# Side-chain swaps in a nanobody against an ArnR1-like protein

The target is an ArnR1-like winged helix-turn-helix domain-containing protein from the TACK group.

Target sequence: MFRKISMSQRRSNIEIVAEILRIAKKGAKKTRIVYGANLNFKMLGEYLAKLEKAGLVVRSQNNGGLIKTTEKGKEYLQQFYGLKKFGVA

Starting nanobody sequence: EVQLVESGGGVVQPGRSLRLSCAASGFTISDYFMHWVRQAPGKGLEWIGNIVSPVLINYNPSLKSLVTISRDDSTNTLYLQMNSLRAEDTAIYYCARGGSLYSSGGKLFSYWGKGTLVTVSS

A model of the two together, with the target as the first chain:
């Protein structure tokens, strides 16, 4: 079906990261982040590896490993919102 | 005292590459979001990108293929590599310190360098 493959949506990496961090503010399972950020599990895994190494998220050992945005992650969101107000992509 | 000093600007021919440096003092560069921003003559500010960590660097999508941001924590220096320069890349290039990685609610750009002029001309 052409409709499934014709979408030319090009979110920047900063936008995708911001969506992940927003969804995970109070803790979220991977499935919620995949659906909420319009990703697949492979893409999410790649993003989470970078975000965890950068200190923007942590993984809770409880309840199947919830992903939670850190204070650094919250500052990333503030910087992203500032950039949107500044008029950049 | 916080200081940001850009260098590496000058006159270059179209198609050439140029690396800009931003020497930071008075703070540890890896503790903050660090940005590159430029302003072409008669135009507003254009955000180029920022670096959050060595594995998380963000770019203005319109410039992504032309620039690379990096950081050397041992020299407390931010870099901007620009390739395939064109006349429209003529601008004053600034580095700017963003918010702290250890607190929230900071300003988008808390400190600015004086900038370094890049002129791309035949």
């Amino acid at each position: 079906m052409f409709r499934k493959i014709s979408m030319s949506q090009r979110r920047s990496n900063i936008e995708i990261v911001a969506e992940i961090l927003r969804i995970a503010k109070k803790g979220a399972k991977k499935t919620r982040i995949v659906y909420g950020a319009n990703l697949n599990f492979k893409m999410l895994g790649e993003y989470l590896a970078k975000l965890e190494k950068a200190g923007l998220v942590v993984r809770s050992q409880n309840n199947g490993g919830l992903i939670k945005t850190t204070e650094k992650g919250k500052e990333y969101l503030q910087q992203f919102y500032g950039l949107k107000k500044f008029g950049v992509a | 005292e916080v200081q940001l000093v850009e260098s590496g600007g000058g006159v270059v021919q179209p198609g050439r590459s140029l690396r800009l440096s931003c020497a930071a003092s008075g703070f540890t560069i890896s503790d903050y979001f660090m940005h590159w921003v430029r302003q072409a003559p008669g135009k507003g500010l254009e955000w180029i990108g920022n670096i959050v960590s060595p594995v998380l660097i963000n770019y203005n999508p319109s410039l992504k293929s032309l620039v690379t941001i990096s950081r050397d924590d041992s020299t407390n220096t931010l870099y901007l590599q620009m390739n395939s320069l064109r006349a429209e890349d003529t601008a004053i290039y600034y580095c700017a310190r963003g918010g702290s990685l250890y607190s929230s609610g900071g300003k988008l750009f808390s400190y600015w360098g004086k900038g370094t002029l890049v002129t791309v001309s035949s």

All structures and binding outcomes here are computed predictions, not experimental measurements.

## CDR1 and CDR3 against the target helix

The first trial swaps Phe33Thr in the binder's CDR1 (numbering is sequential along each chain). Phe33 rests against target Glu75, Tyr76 and Gln79. By the model's reckoning, the variant is a far weaker binder than the starting design. It cannot be placed reliably, perhaps because threonine covers much less surface than the ring.

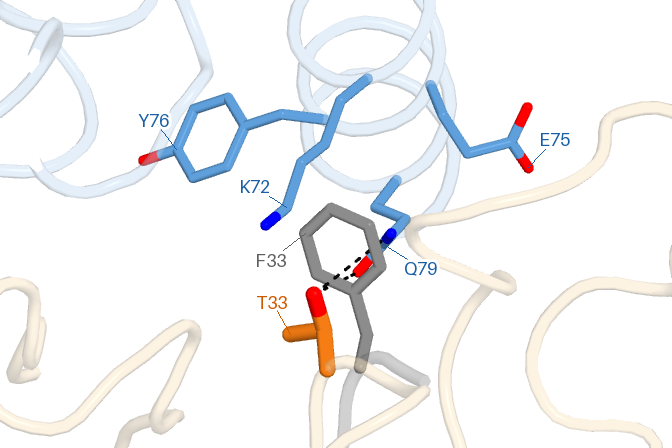
Phe33Thr, with the old side chain gray, the new one orange, and target Lys72, Glu75, Tyr76 and Gln79 blue. These views use one predicted model apiece and draw its polar contacts as dashes; the text follows the consensus of the predictions, so the two can differ.

Leu108Tyr changes a CDR3 leucine lying against target Gln79, Gly82, Leu83 and Phe86. As far as predicted binding goes, the swap is highly detrimental. No dependable pose emerges, and tyrosine may be too bulky here.

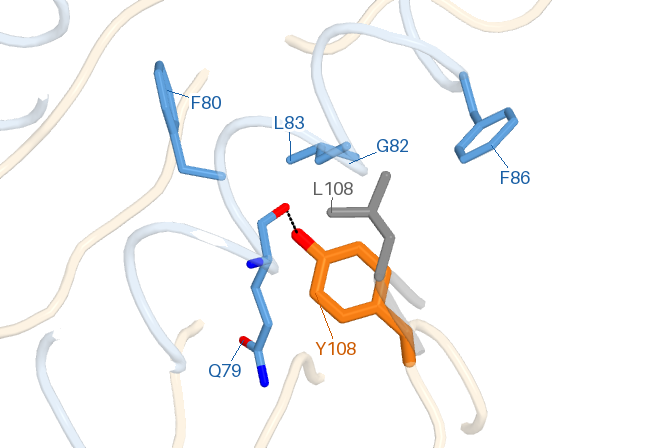
Leu108Tyr with target Gln79, Phe80, Gly82, Leu83 and Phe86.

Phe33His returns to the ring over target Glu75, Tyr76 and Gln79. With this swap, modelled binding gets worse. The pose is again uncertain, suggesting that a smaller, more polar ring cannot stand in for phenylalanine.

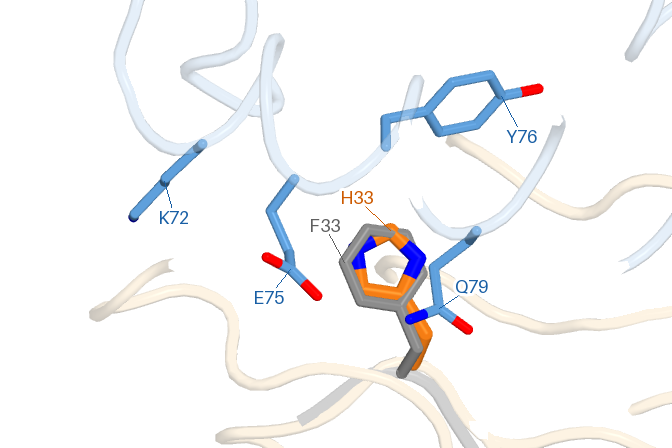
Phe33His with target Lys72, Glu75, Tyr76 and Gln79.

Leu101Ile alters a CDR3 residue touching target Lys72. Once it is introduced, the predicted interaction strengthens, and the swap is carried forward. Isoleucine still touches Lys72, while binder Tyr102 no longer does. The backbone of binder Val52 gains a hydrogen bond to that lysine, and binder Val55 and Ser104 reach target Ala54 and Lys74, respectively. Branching nearer the backbone may settle the loop into a better fit.

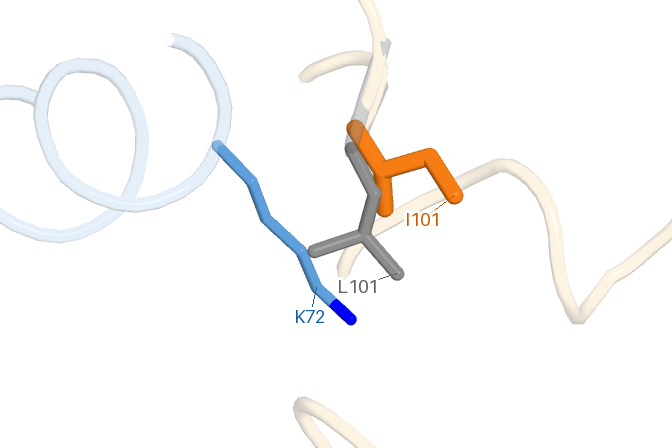
Leu101Ile with target Lys72.

Ser103Arg replaces a CDR3 serine that grazes target Glu75. The model rates the variant a stronger binder than the best design so far, and this swap is also kept. Arginine only brushes target Glu71 and Glu75, so direct contacts do not explain the gain, though attraction to these acidic residues may contribute.

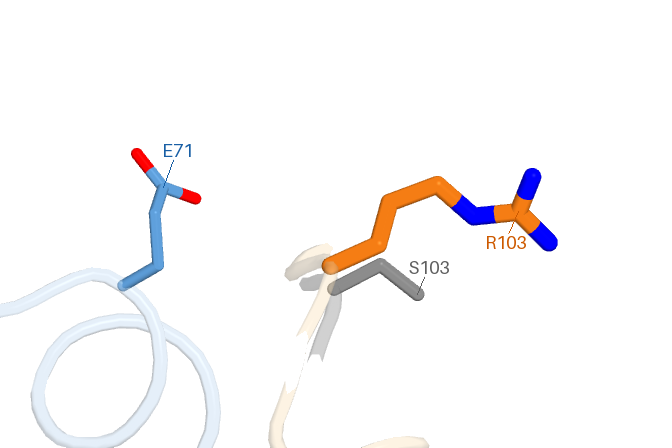
Ser103Arg with target Glu71.

Phe33Ser is tried with both retained swaps in place, where Phe33 covers target Lys72, Glu75, Tyr76 and Gln79. For computed binding, it is strongly detrimental. No reliable pose results, again consistent with a need for a large nonpolar ring.

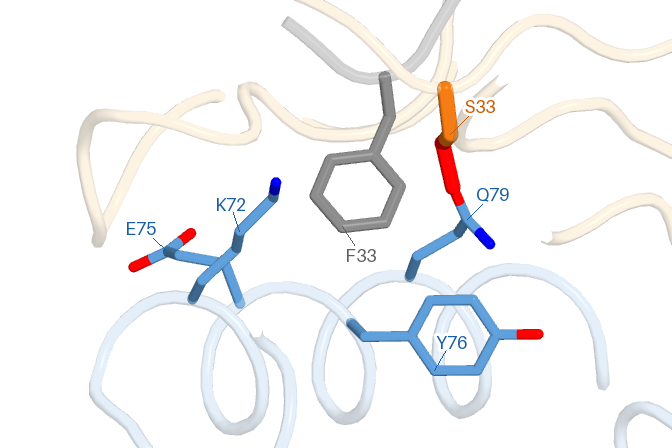
Phe33Ser with target Lys72, Glu75, Tyr76 and Gln79.

## CDR2 near target Tyr76, and the CDR3 rim

Val52Tyr changes a CDR2 valine that touches target Tyr76 and hydrogen-bonds through its backbone to target Lys72. Here, predicted binding gets much worse. Tyrosine contacts target Leu56 and Tyr76, but the backbone bond disappears, as does one between binder His35 and target Gln79. The larger ring probably unseats its neighbours, and new framework contacts with target Phe2 and Arg3 do not compensate.

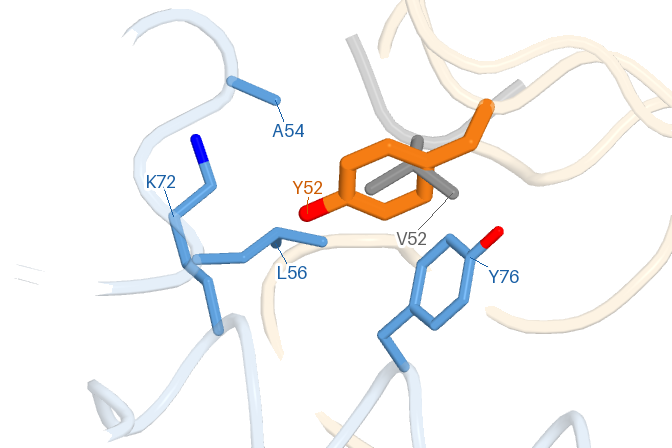
Val52Tyr with target Ala54, Leu56, Lys72 and Tyr76.

Tyr102Arg replaces a CDR3 ring that now only skims target Glu71. Once it is introduced, the modelled interaction persists essentially unaltered, and the swap is not kept. Arginine likewise skims Glu71, so positive charge near this acidic patch does not appear to help at every position.

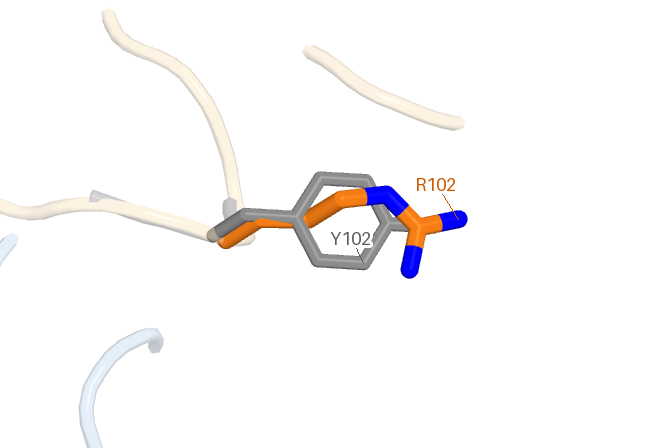
Tyr102Arg, with no target residue close enough to draw.

Ser104Lys alters a CDR3 serine set against target Lys74 and Glu75. By the model's reckoning, the variant is a far weaker binder than the best design so far. Its placement is uncertain, but a long, positive side chain could crowd the site or repel Lys74.

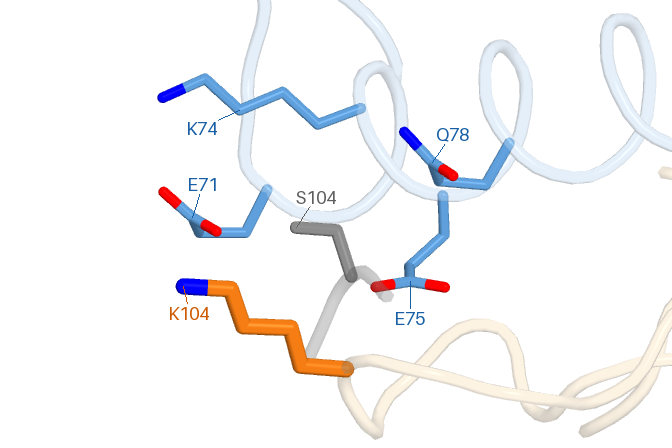
Ser104Lys with target Glu71, Lys74, Glu75 and Gln78.

Asn58Ala changes a CDR2 asparagine that contacts target Ile14 and Tyr76, hydrogen-bonding to the latter. As far as predicted binding goes, the swap is highly detrimental. Alanine retains only Ile14, which points to the link with Tyr76 as important.

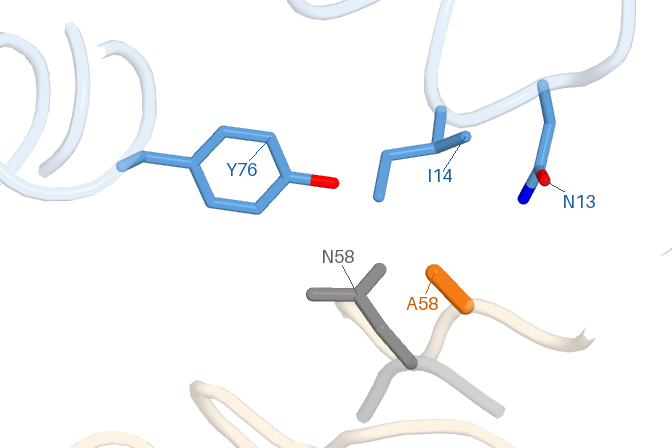
Asn58Ala with target Asn13, Ile14 and Tyr76.

## The flanks of CDR3

Leu108Phe revisits the leucine against target Gln79, Gly82, Leu83 and Phe86. With this swap, computed binding gets much worse. Phenylalanine touches the same residues, so the contacts do not explain the drop. Together with the tyrosine result, it suggests that leucine's shape fits better than a flat ring.

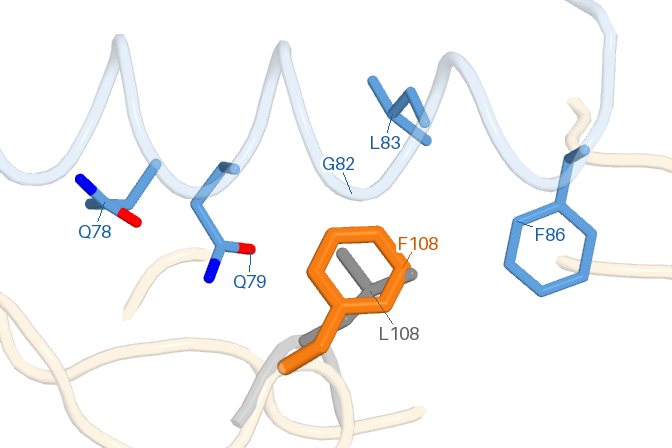
Leu108Phe with target Gln78, Gln79, Gly82, Leu83 and Phe86.

Ser100Thr modifies a serine in marginal contact with target Glu75. Once it is introduced, the predicted interaction stays about the same, and serine is retained. Threonine is equally peripheral, so its added methyl group probably meets little of the target.

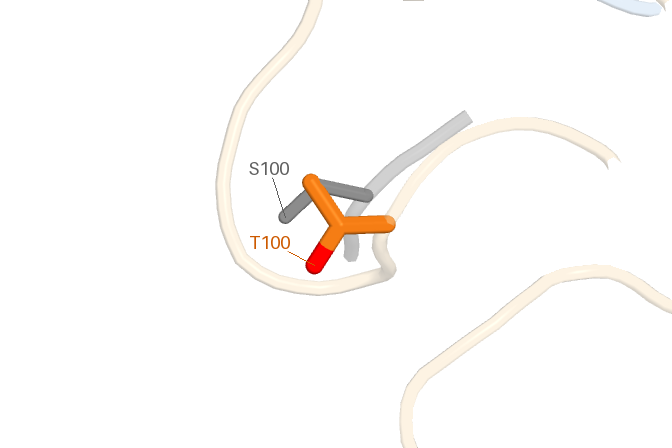
Ser100Thr, with no target residue close enough to draw.

Phe109Val replaces a ring that leans on target Phe86. The model makes this variant a far weaker binder than the best design so far. Valine scarcely reaches Phe86, and binder Leu108 loses target Leu83. New hydrogen bonds from CDR3 to target Glu71, Gln78 and Gln79 apparently cannot replace the hydrophobic packing.

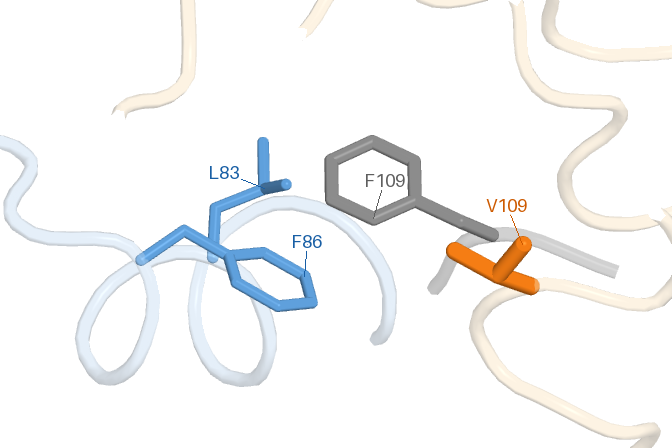
Phe109Val with target Leu83 and Phe86.

## CDR2 and the base of CDR3

Val55Asp changes a CDR2 valine beside target Lys53 and Ala54. For modelled binding, the swap is detrimental. Aspartate forms a salt bridge with Lys53, but both it and binder Ser53 lose contact with Ala54. A charge pair that competes with water may be worth less than the packing it displaces.

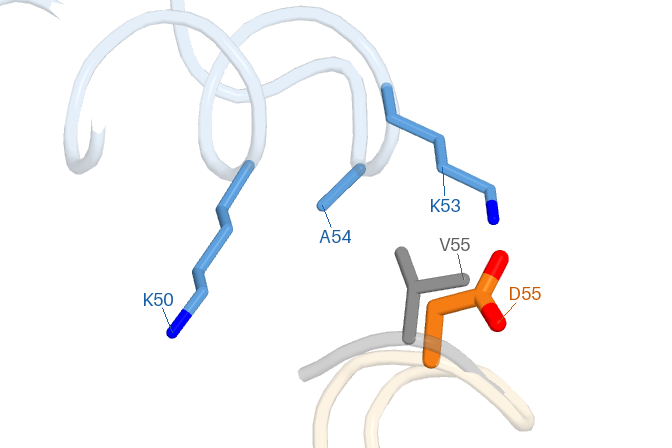
Val55Asp with target Lys50, Lys53 and Ala54.

Gly99His adds a side chain where CDR3 lightly touches target Glu75 and Gln79. In this case, predicted binding gets much worse. Histidine hydrogen-bonds to both and contacts target Gln78, yet binder Phe33 and Val52 lose their links to target Lys72. The added bulk plausibly disturbs the surrounding fit.

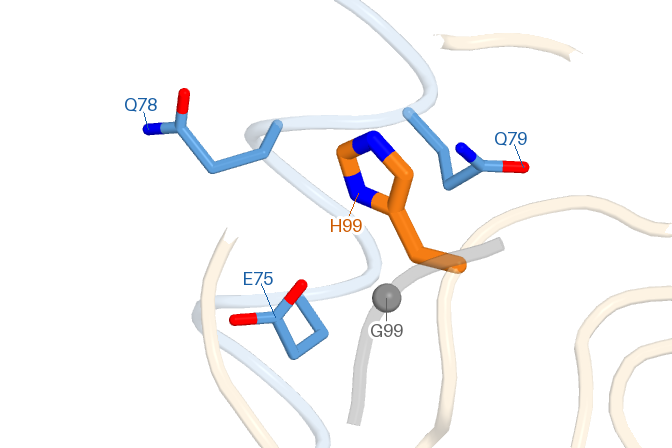
Gly99His with target Glu75, Gln78 and Gln79.

Val52Asp returns to the valine that contacts target Tyr76 and Lys72. Once it is introduced, the computed interaction weakens sharply. No trustworthy pose is found. Burying a charge against Tyr76 is probably costly, and the two swaps here suggest a site that needs something both compact and nonpolar.

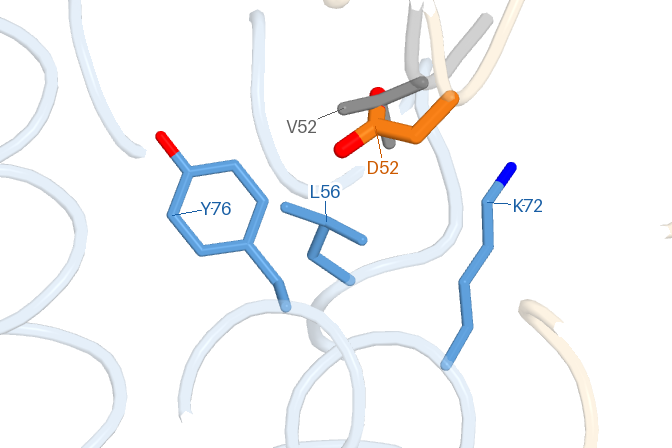
Val52Asp laid onto the earlier design's pose, with target Leu56, Lys72 and Tyr76.

Gly98Asn alters a CDR3 glycine just within reach of target Gln79. By the model's reckoning, the variant binds far more weakly than the best design so far. Asparagine meets Gln79, but the pose shifts, separating binder Leu45 from target Phe86 and binder Val55 from target Lys53. The original pose may leave no room for this side chain.

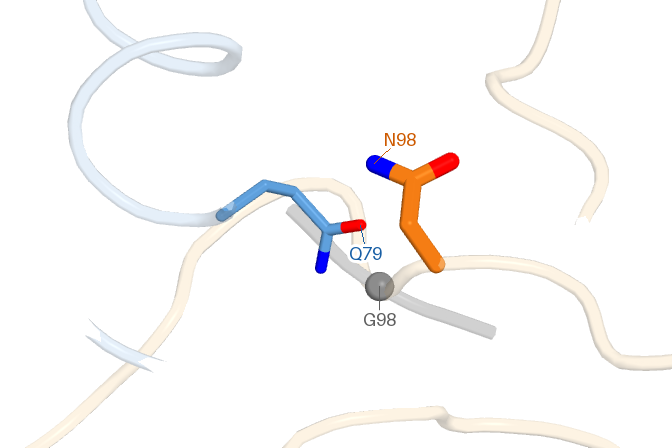
Gly98Asn with target Gln79.

Asn58Met replaces the asparagine that touches target Ile14 and hydrogen-bonds to target Tyr76. As far as predicted binding goes, the swap is strongly detrimental. Methionine touches both residues without the hydrogen bond, and binder Val52 loses target Lys72 and Tyr76. As with alanine, the missing polar amide is the likely cause.

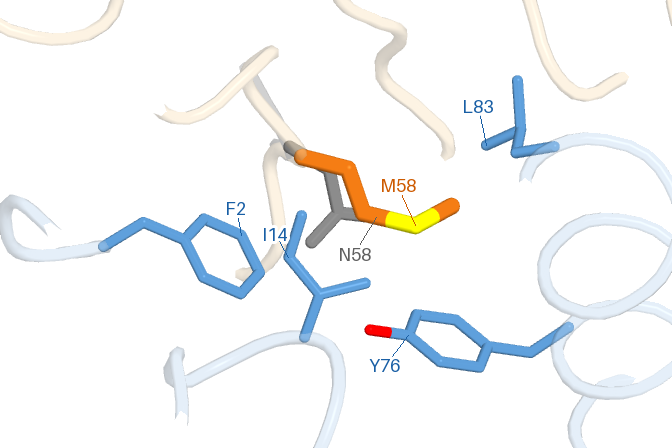
Asn58Met with target Phe2, Ile14, Tyr76 and Leu83.

## The whole interface

The best design overall carries Leu101Ile + Ser103Arg. It is predicted to bind far better than the starting design, with moderate confidence in the modelled interface.

Final sequence: EVQLVESGGGVVQPGRSLRLSCAASGFTISDYFMHWVRQAPGKGLEWIGNIVSPVLINYNPSLKSLVTISRDDSTNTLYLQMNSLRAEDTAIYYCARGGSIYRSGGKLFSYWGKGTLVTVSS

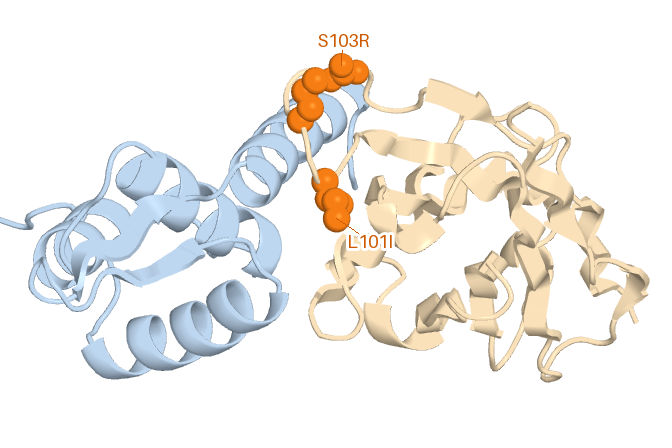
The final complex, with the target pale blue, the binder pale orange, and the Leu101Ile + Ser103Arg side chains as orange spheres.

The predictions favor a binder fitted closely to the target helix running from Glu71 to Phe86. Around target Tyr76, they call for phenylalanine at binder position 33, a compact nonpolar valine at 52 and a hydrogen-bonding asparagine at 58. At the hydrophobic patch formed by target Leu83 and Phe86, they favor leucine at 108 and phenylalanine at 109. Binder Leu45 and Trp47 also line this patch and His35 bonds to target Gln79, though these three are untested.

Toward the rim, the preferred binder residues are isoleucine at 101 against target Lys72, arginine at 103 near the target glutamates, and valine at 55. Positions 100 and 102 tolerate the swaps tried without gain.

The predictions disfavor bulk at binder Gly98 and Gly99, aromatic rings at 52 and 108, smaller residues at 33 and 109, aspartate at 52 and 55, and lysine at 104. They also favor preserving the existing fit over adding hydrogen bonds or salt bridges at its expense.